# Exploring a minibinder for an Actinomyces recombinase

The target is a resolvase/invertase-type recombinase catalytic domain-containing protein from Actinomyces.

Target sequence: MPRTTPTKPAIEDGVIIYTHGQHPAEITQQNAALRRYCQAAGLEVVTEFHDLGQRTNGLDMALRAAEDSCVRYLLTTTWPPTALDAEDALSVSEILDHYHTRLVTVDSQPPQEQPDGSTDDGRRQS

Starting binder: VEEEFLYFLMSLSEEEREFYMEQFEELVDKLAEIDPEAAAEALNAFLFAAEELYERGGEEAEEILEDIIDFLSELKYRLARYRRRRR

All structures and binding effects described here are computed predictions, not laboratory measurements.

## 1. Position 70

What does D to A at position 70, in the binder's helix 4, do?

Result: The replacement is predicted to be beneficial, and the mutant becomes the incumbent, the design that subsequent replacements build on. Neither residue touches the target consistently, so contacts do not explain the gain.

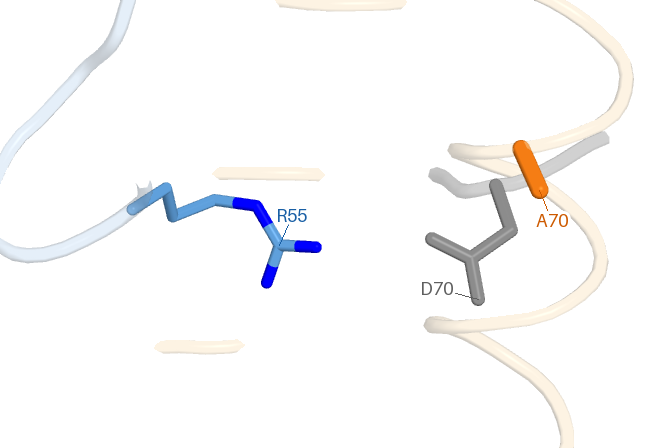
D to A at position 70, with the old side chain gray, the new one orange and target R55 blue. Dashes in these pictures mark polar contacts in a single prediction; the text follows the consensus of the predictions, so the two can differ.

## 2. Position 66

How does E to R at position 66, in helix 4, fare?

Result: This is a far poorer predicted binder. The incumbent's glutamate forms a salt bridge with target R55, whereas the mutant cannot be placed reliably. Repulsion between the arginines is a likely cause.

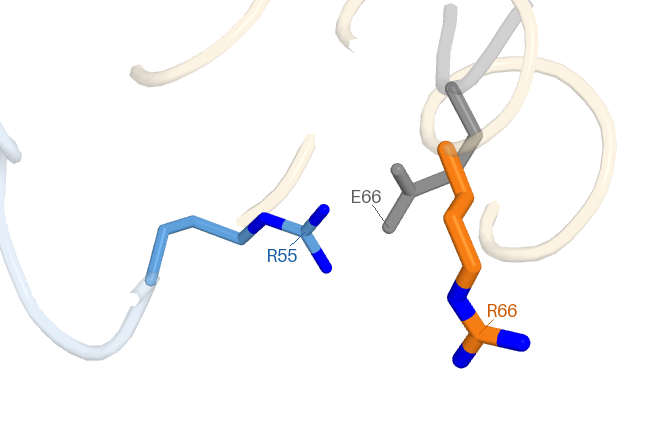
E to R at position 66, with target R55.

## 3. Position 55

What about E to L at position 55, in helix 3?

Result: The mutant is inferior by the score and is dropped. Glutamate only grazes target L52 and G53, while leucine rests against L52. That added hydrophobic contact leaves the decline unexplained.

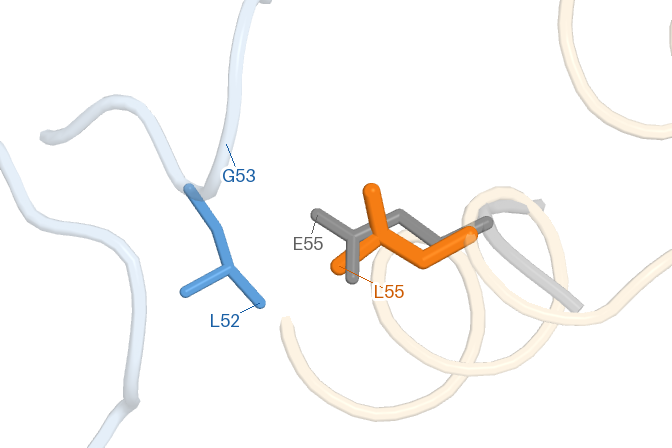
E to L at position 55, with target L52 and G53.

## 4. Positions 66, 73 and 82

What if helix 4 takes E to D at position 66, S to N at position 73 and Y to W at position 82?

Result: Superior by the score, this mutant becomes the incumbent. Binder D66 preserves the salt bridge to target R55. Asparagine still lies against target M61, here without serine's hydrogen bond to target N57, and position 82 still makes no lasting contact. No single replacement can be credited.

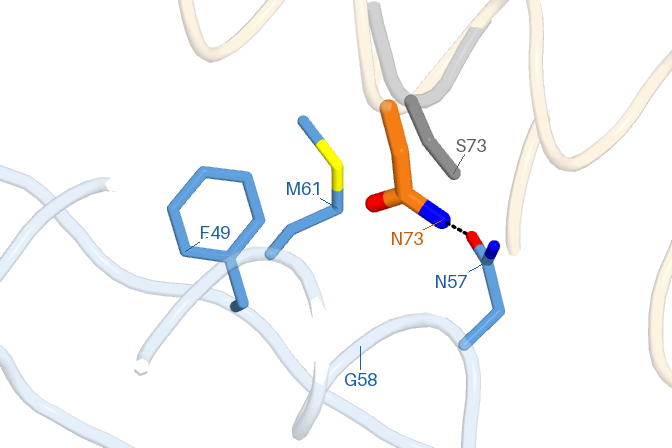
S to N at position 73, with target N57 and M61.

## 5. Position 73

What follows from N to Y at position 73?

Result: The replacement is predicted to be deleterious, so asparagine stays. Tyrosine keeps contact with target M61, reaches target F49, N57 and G58, and hydrogen-bonds to the backbone of target H50. Despite these additions, the ring may be too bulky here.

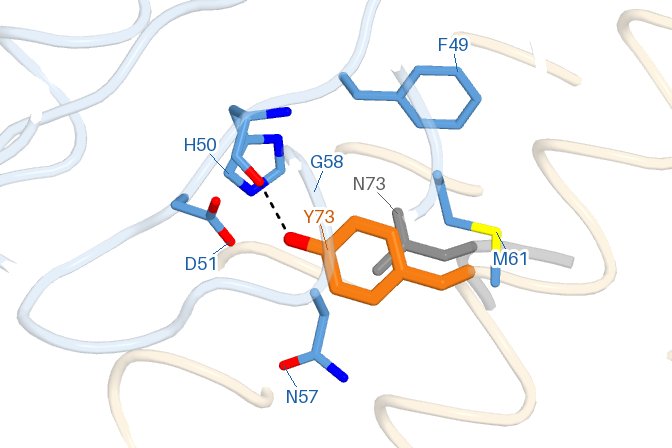
N to Y at position 73, with target F49, H50, N57 and M61.

## 6. Position 73

And N to R at position 73?

Result: By the score, the mutant is far inferior. Arginine lies along target N57, G58 and M61, bonds to the target's H50 backbone and pairs with target D51. However, binder I69 loses contact with target R55, suggesting that accommodating the long side chain disturbs nearby packing.

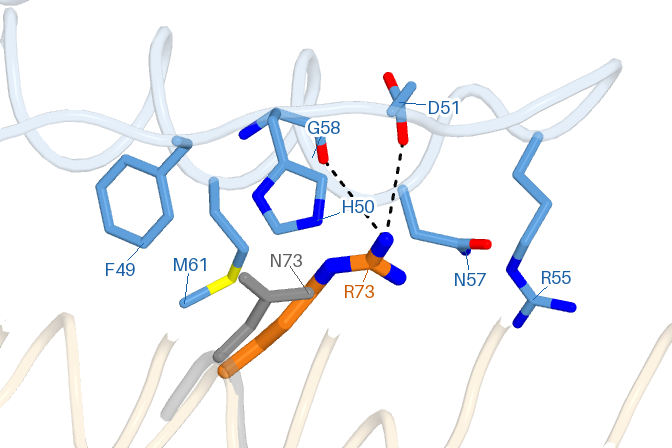
N to R at position 73, with target H50, D51, R55 and M61.

## 7. Position 55

How does helix 3 respond to E to K at position 55?

Result: The change is predicted to be neutral and is not kept. Glancing contacts with target L52, G53 and Q54 give way to a hydrogen bond with the target's Q22 backbone. Meanwhile, target D68 gains packing from binder R81 but loses its hydrogen bond with binder Y77. These changes may cancel.

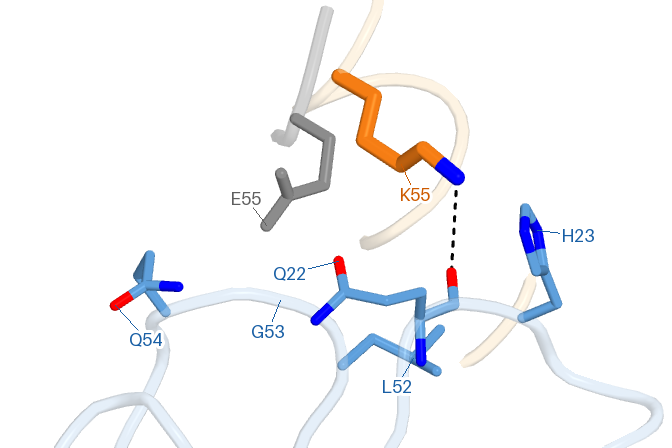
E to K at position 55, with target Q22, L52, G53 and Q54.

## 8. Position 69

What comes of I to V at position 69, in helix 4?

Result: The mutant is a better predicted binder and takes over as incumbent. Isoleucine leans on target R55 and N57; the smaller valine just brushes N57. Binder E51 trades its contacts with target H50 for a salt bridge to target R55, binder F48 gains target L52, and binder E52 leaves target P24. Trimming the side chain may free the target's arginine to pair differently.

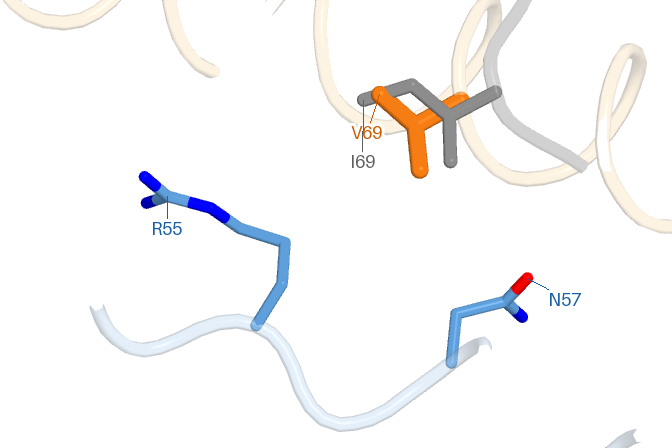
I to V at position 69, with target R55 and N57.

## 9. Position 54

What is the effect of Y to F at position 54, in helix 3?

Result: It is predicted to be deleterious. Both rings sit against target R55. That arginine gains contacts with binder D66 and V69 but loses its salt bridge to binder E51, which bonds to target H50 instead. Tyrosine's hydroxyl may support the incumbent's arrangement.

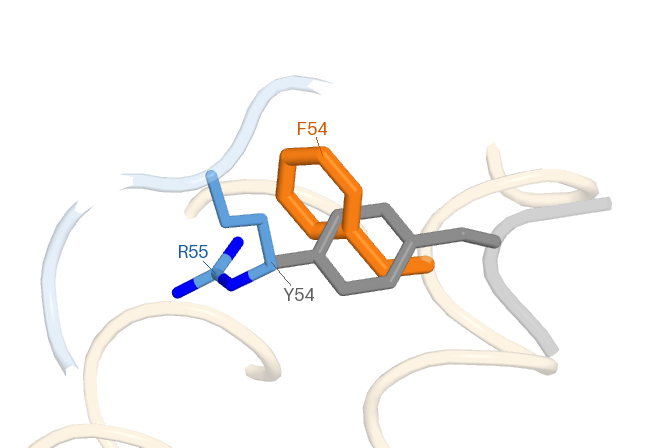
Y to F at position 54, with target R55.

## 10. Positions 48, 55, 76 and 77

Across helices 3 and 4, what happens with F to E at position 48, E to A at position 55, K to N at position 76 and Y to H at position 77?

Result: A much poorer predicted binder emerges, with no dependable placement. In the incumbent, F48 covers target P24, I27, H50 and L52, and E55 skims target Q22. Binder K76 pairs with target E48, while binder Y77 lies across target F49, M61, R64 and A65. Several supports probably go at once, so blame cannot be assigned.

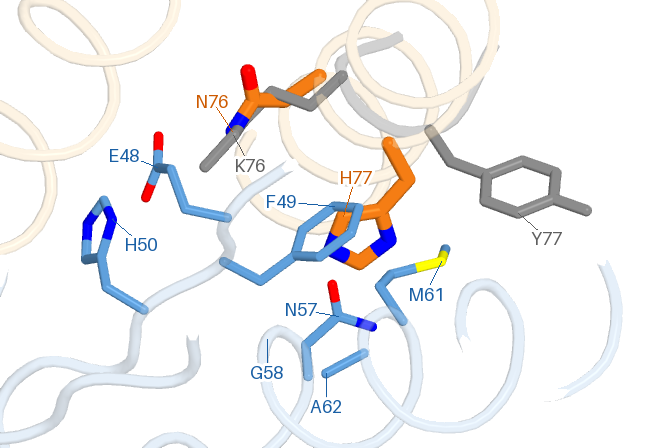
Y to H at position 77 and K to N at position 76, overlaid on the incumbent's pose, with target E48, F49 and M61.

## 11. Position 51

Where does E to D at position 51, in helix 3, lead?

Result: The mutant is about level by the score, and the incumbent stays. Aspartate keeps target L52 but exchanges the salt bridge to target R55 for contacts with target P24 and H50. Binder Y54 and E55 gain contacts while binder L47 and F48 lose some, apparently an even trade.

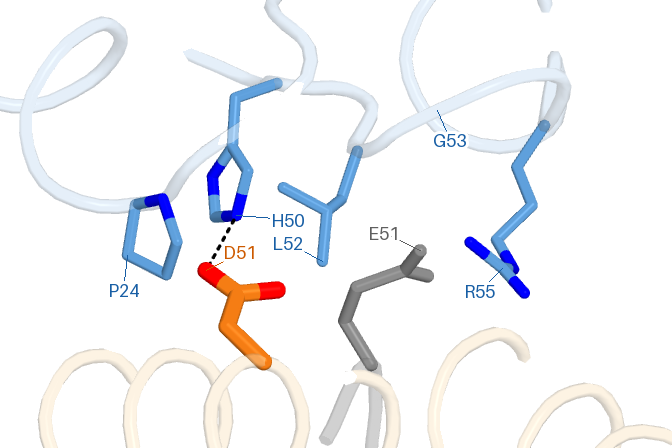
E to D at position 51, with target P24, H50, L52 and R55.

## 12. Position 73

What does N to I at position 73 bring?

Result: The replacement is predicted to be strongly deleterious. In the current incumbent, asparagine hydrogen-bonds to target N57 and touches target M61; the mutant finds no convincing binding position. Isoleucine's side chain cannot form that bond, and its branched shape may fit poorly.

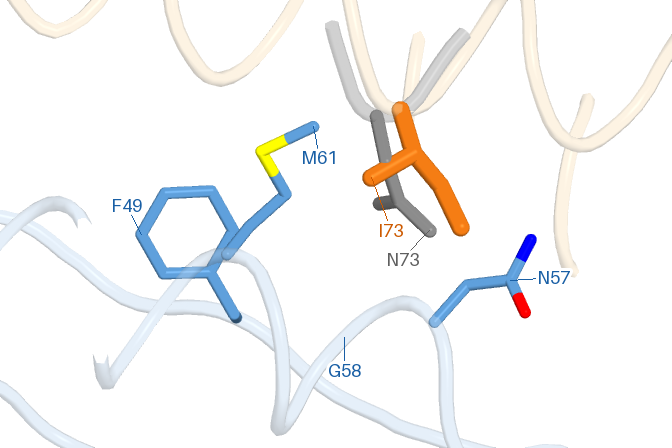
N to I at position 73, with target N57 and M61.

## 13. Position 54

How about Y to I at position 54?

Result: Isoleucine gives a poorer predicted binder. It still touches target R55, whose salt bridge shifts from binder E51 to binder D66, and binder F48 loses target L52. Phenylalanine produces the same salt-bridge shift, again suggesting a role for the hydroxyl.

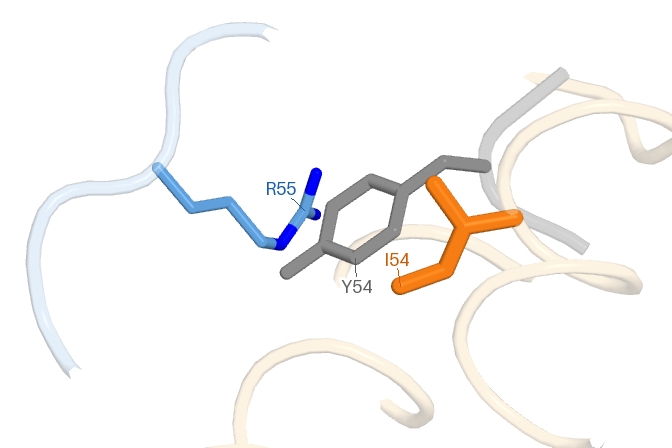
Y to I at position 54, with target R55.

## 14. Positions 47, 73, 76 and 77

What if L to Y at position 47, in helix 3, joins N to F at position 73, K to I at position 76 and Y to T at position 77?

Result: The combination is far inferior by the score, and its placement is uncertain. It alters residues that touch target H50, N57, E48 and M61. Losing lysine's charge and the ring at position 77 plausibly matters, but neither change is isolated.

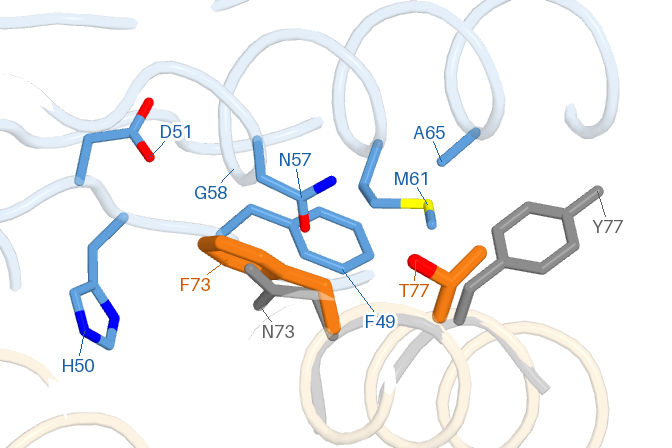
Y to T at position 77 and N to F at position 73, overlaid on the incumbent's pose, with target F49, N57 and M61.

## 15. Positions 47, 73 and 76

How do L to Q at position 47, N to L at position 73 and K to Y at position 76 combine?

Result: Together they are predicted to be deleterious. Glutamine adds hydrogen bonds to target H50, and leucine reaches target F49 but cannot bond to target N57. Tyrosine hydrogen-bonds to target E48 without lysine's salt bridge, and binder R81 loses its bridge to target D68. The lost polar interactions may outweigh the gains.

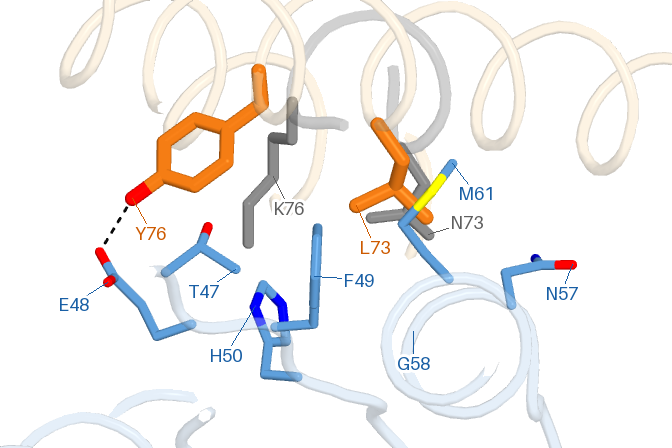
N to L at position 73 and K to Y at position 76, with target E48, F49 and N57.

## 16. Positions 2, 48, 51 and 86

What of E to P at position 2, F to K at position 48, E to D at position 51 and R to N at position 86?

Result: This better predicted binder becomes the incumbent. Binder D51 keeps glutamate's contacts with target L52 and R55 and adds a hydrogen bond to target H50. Binder K48 gives up phenylalanine's packing, while binder V69 and N73 reach target R55 and F49, respectively. Positions 2 and 86, near the chain ends, make no persistent contact. Because aspartate alone is neutral, the gain seems to need at least one accompanying replacement.

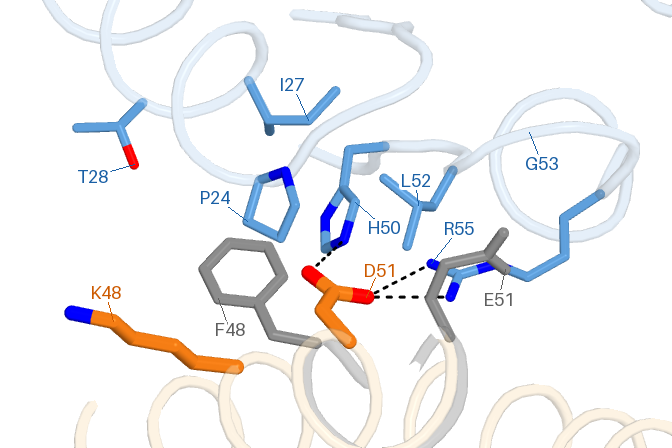
E to D at position 51 and F to K at position 48, with target P24, H50, L52 and R55.

## 17. Positions 52, 55, 74 and 80

In helices 3 and 4, what follows E to Q at position 52, E to D at position 55, E to A at position 74 and A to R at position 80?

Result: The set is predicted to be highly deleterious, and no trustworthy complex emerges. The incumbent's E52 grazes target P24, its E55 rests on that proline, its E74 pairs with target R64, and its A80 fits against target T47. Losing the salt bridge or crowding the threonine could be responsible.

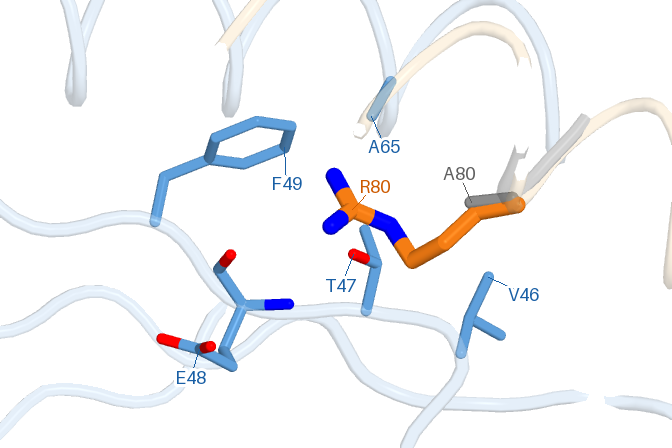
A to R at position 80, overlaid on the incumbent's pose, with target V46, T47 and E48.

## What the predictions favor

The best design is mutant 16, a far better predicted binder than the start. It also carries the replacements from mutants 1, 4 and 8.

Final binder: VPEEFLYFLMSLSEEEREFYMEQFEELVDKLAEIDPEAAAEALNAFLKAADELYERGGEEAEEILDDIVAFLNELKYRLARWRRRNR

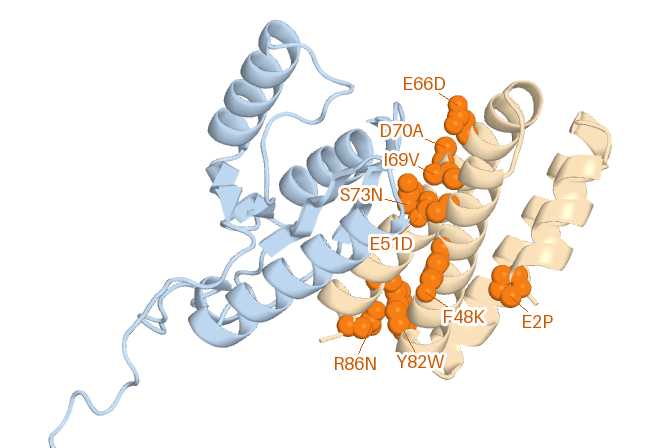
The final complex, with the target pale blue, the binder pale orange and side chains that differ from the start as orange spheres.

On binder helix 3, the predictions favor an acid at position 51, engaging target H50 and R55, and tyrosine at 54, against target L52 and R55. Position 48 need not be aromatic in the final context. On helix 4, they favor valine at 69 and a compact, polar residue at 73 that can hydrogen-bond to target N57.

The best design also retains binder E74 and K76, opposite target R64 and E48, binder Y77 across the target helix around M61, and the small binder A80 beside target T47. These are replaced only in groups, so their individual importance is inferred.

The predictions discourage arginine at binder position 66, leucine at 55, phenylalanine or isoleucine at 54, and large or hydrophobic residues at 73, even where they add contacts.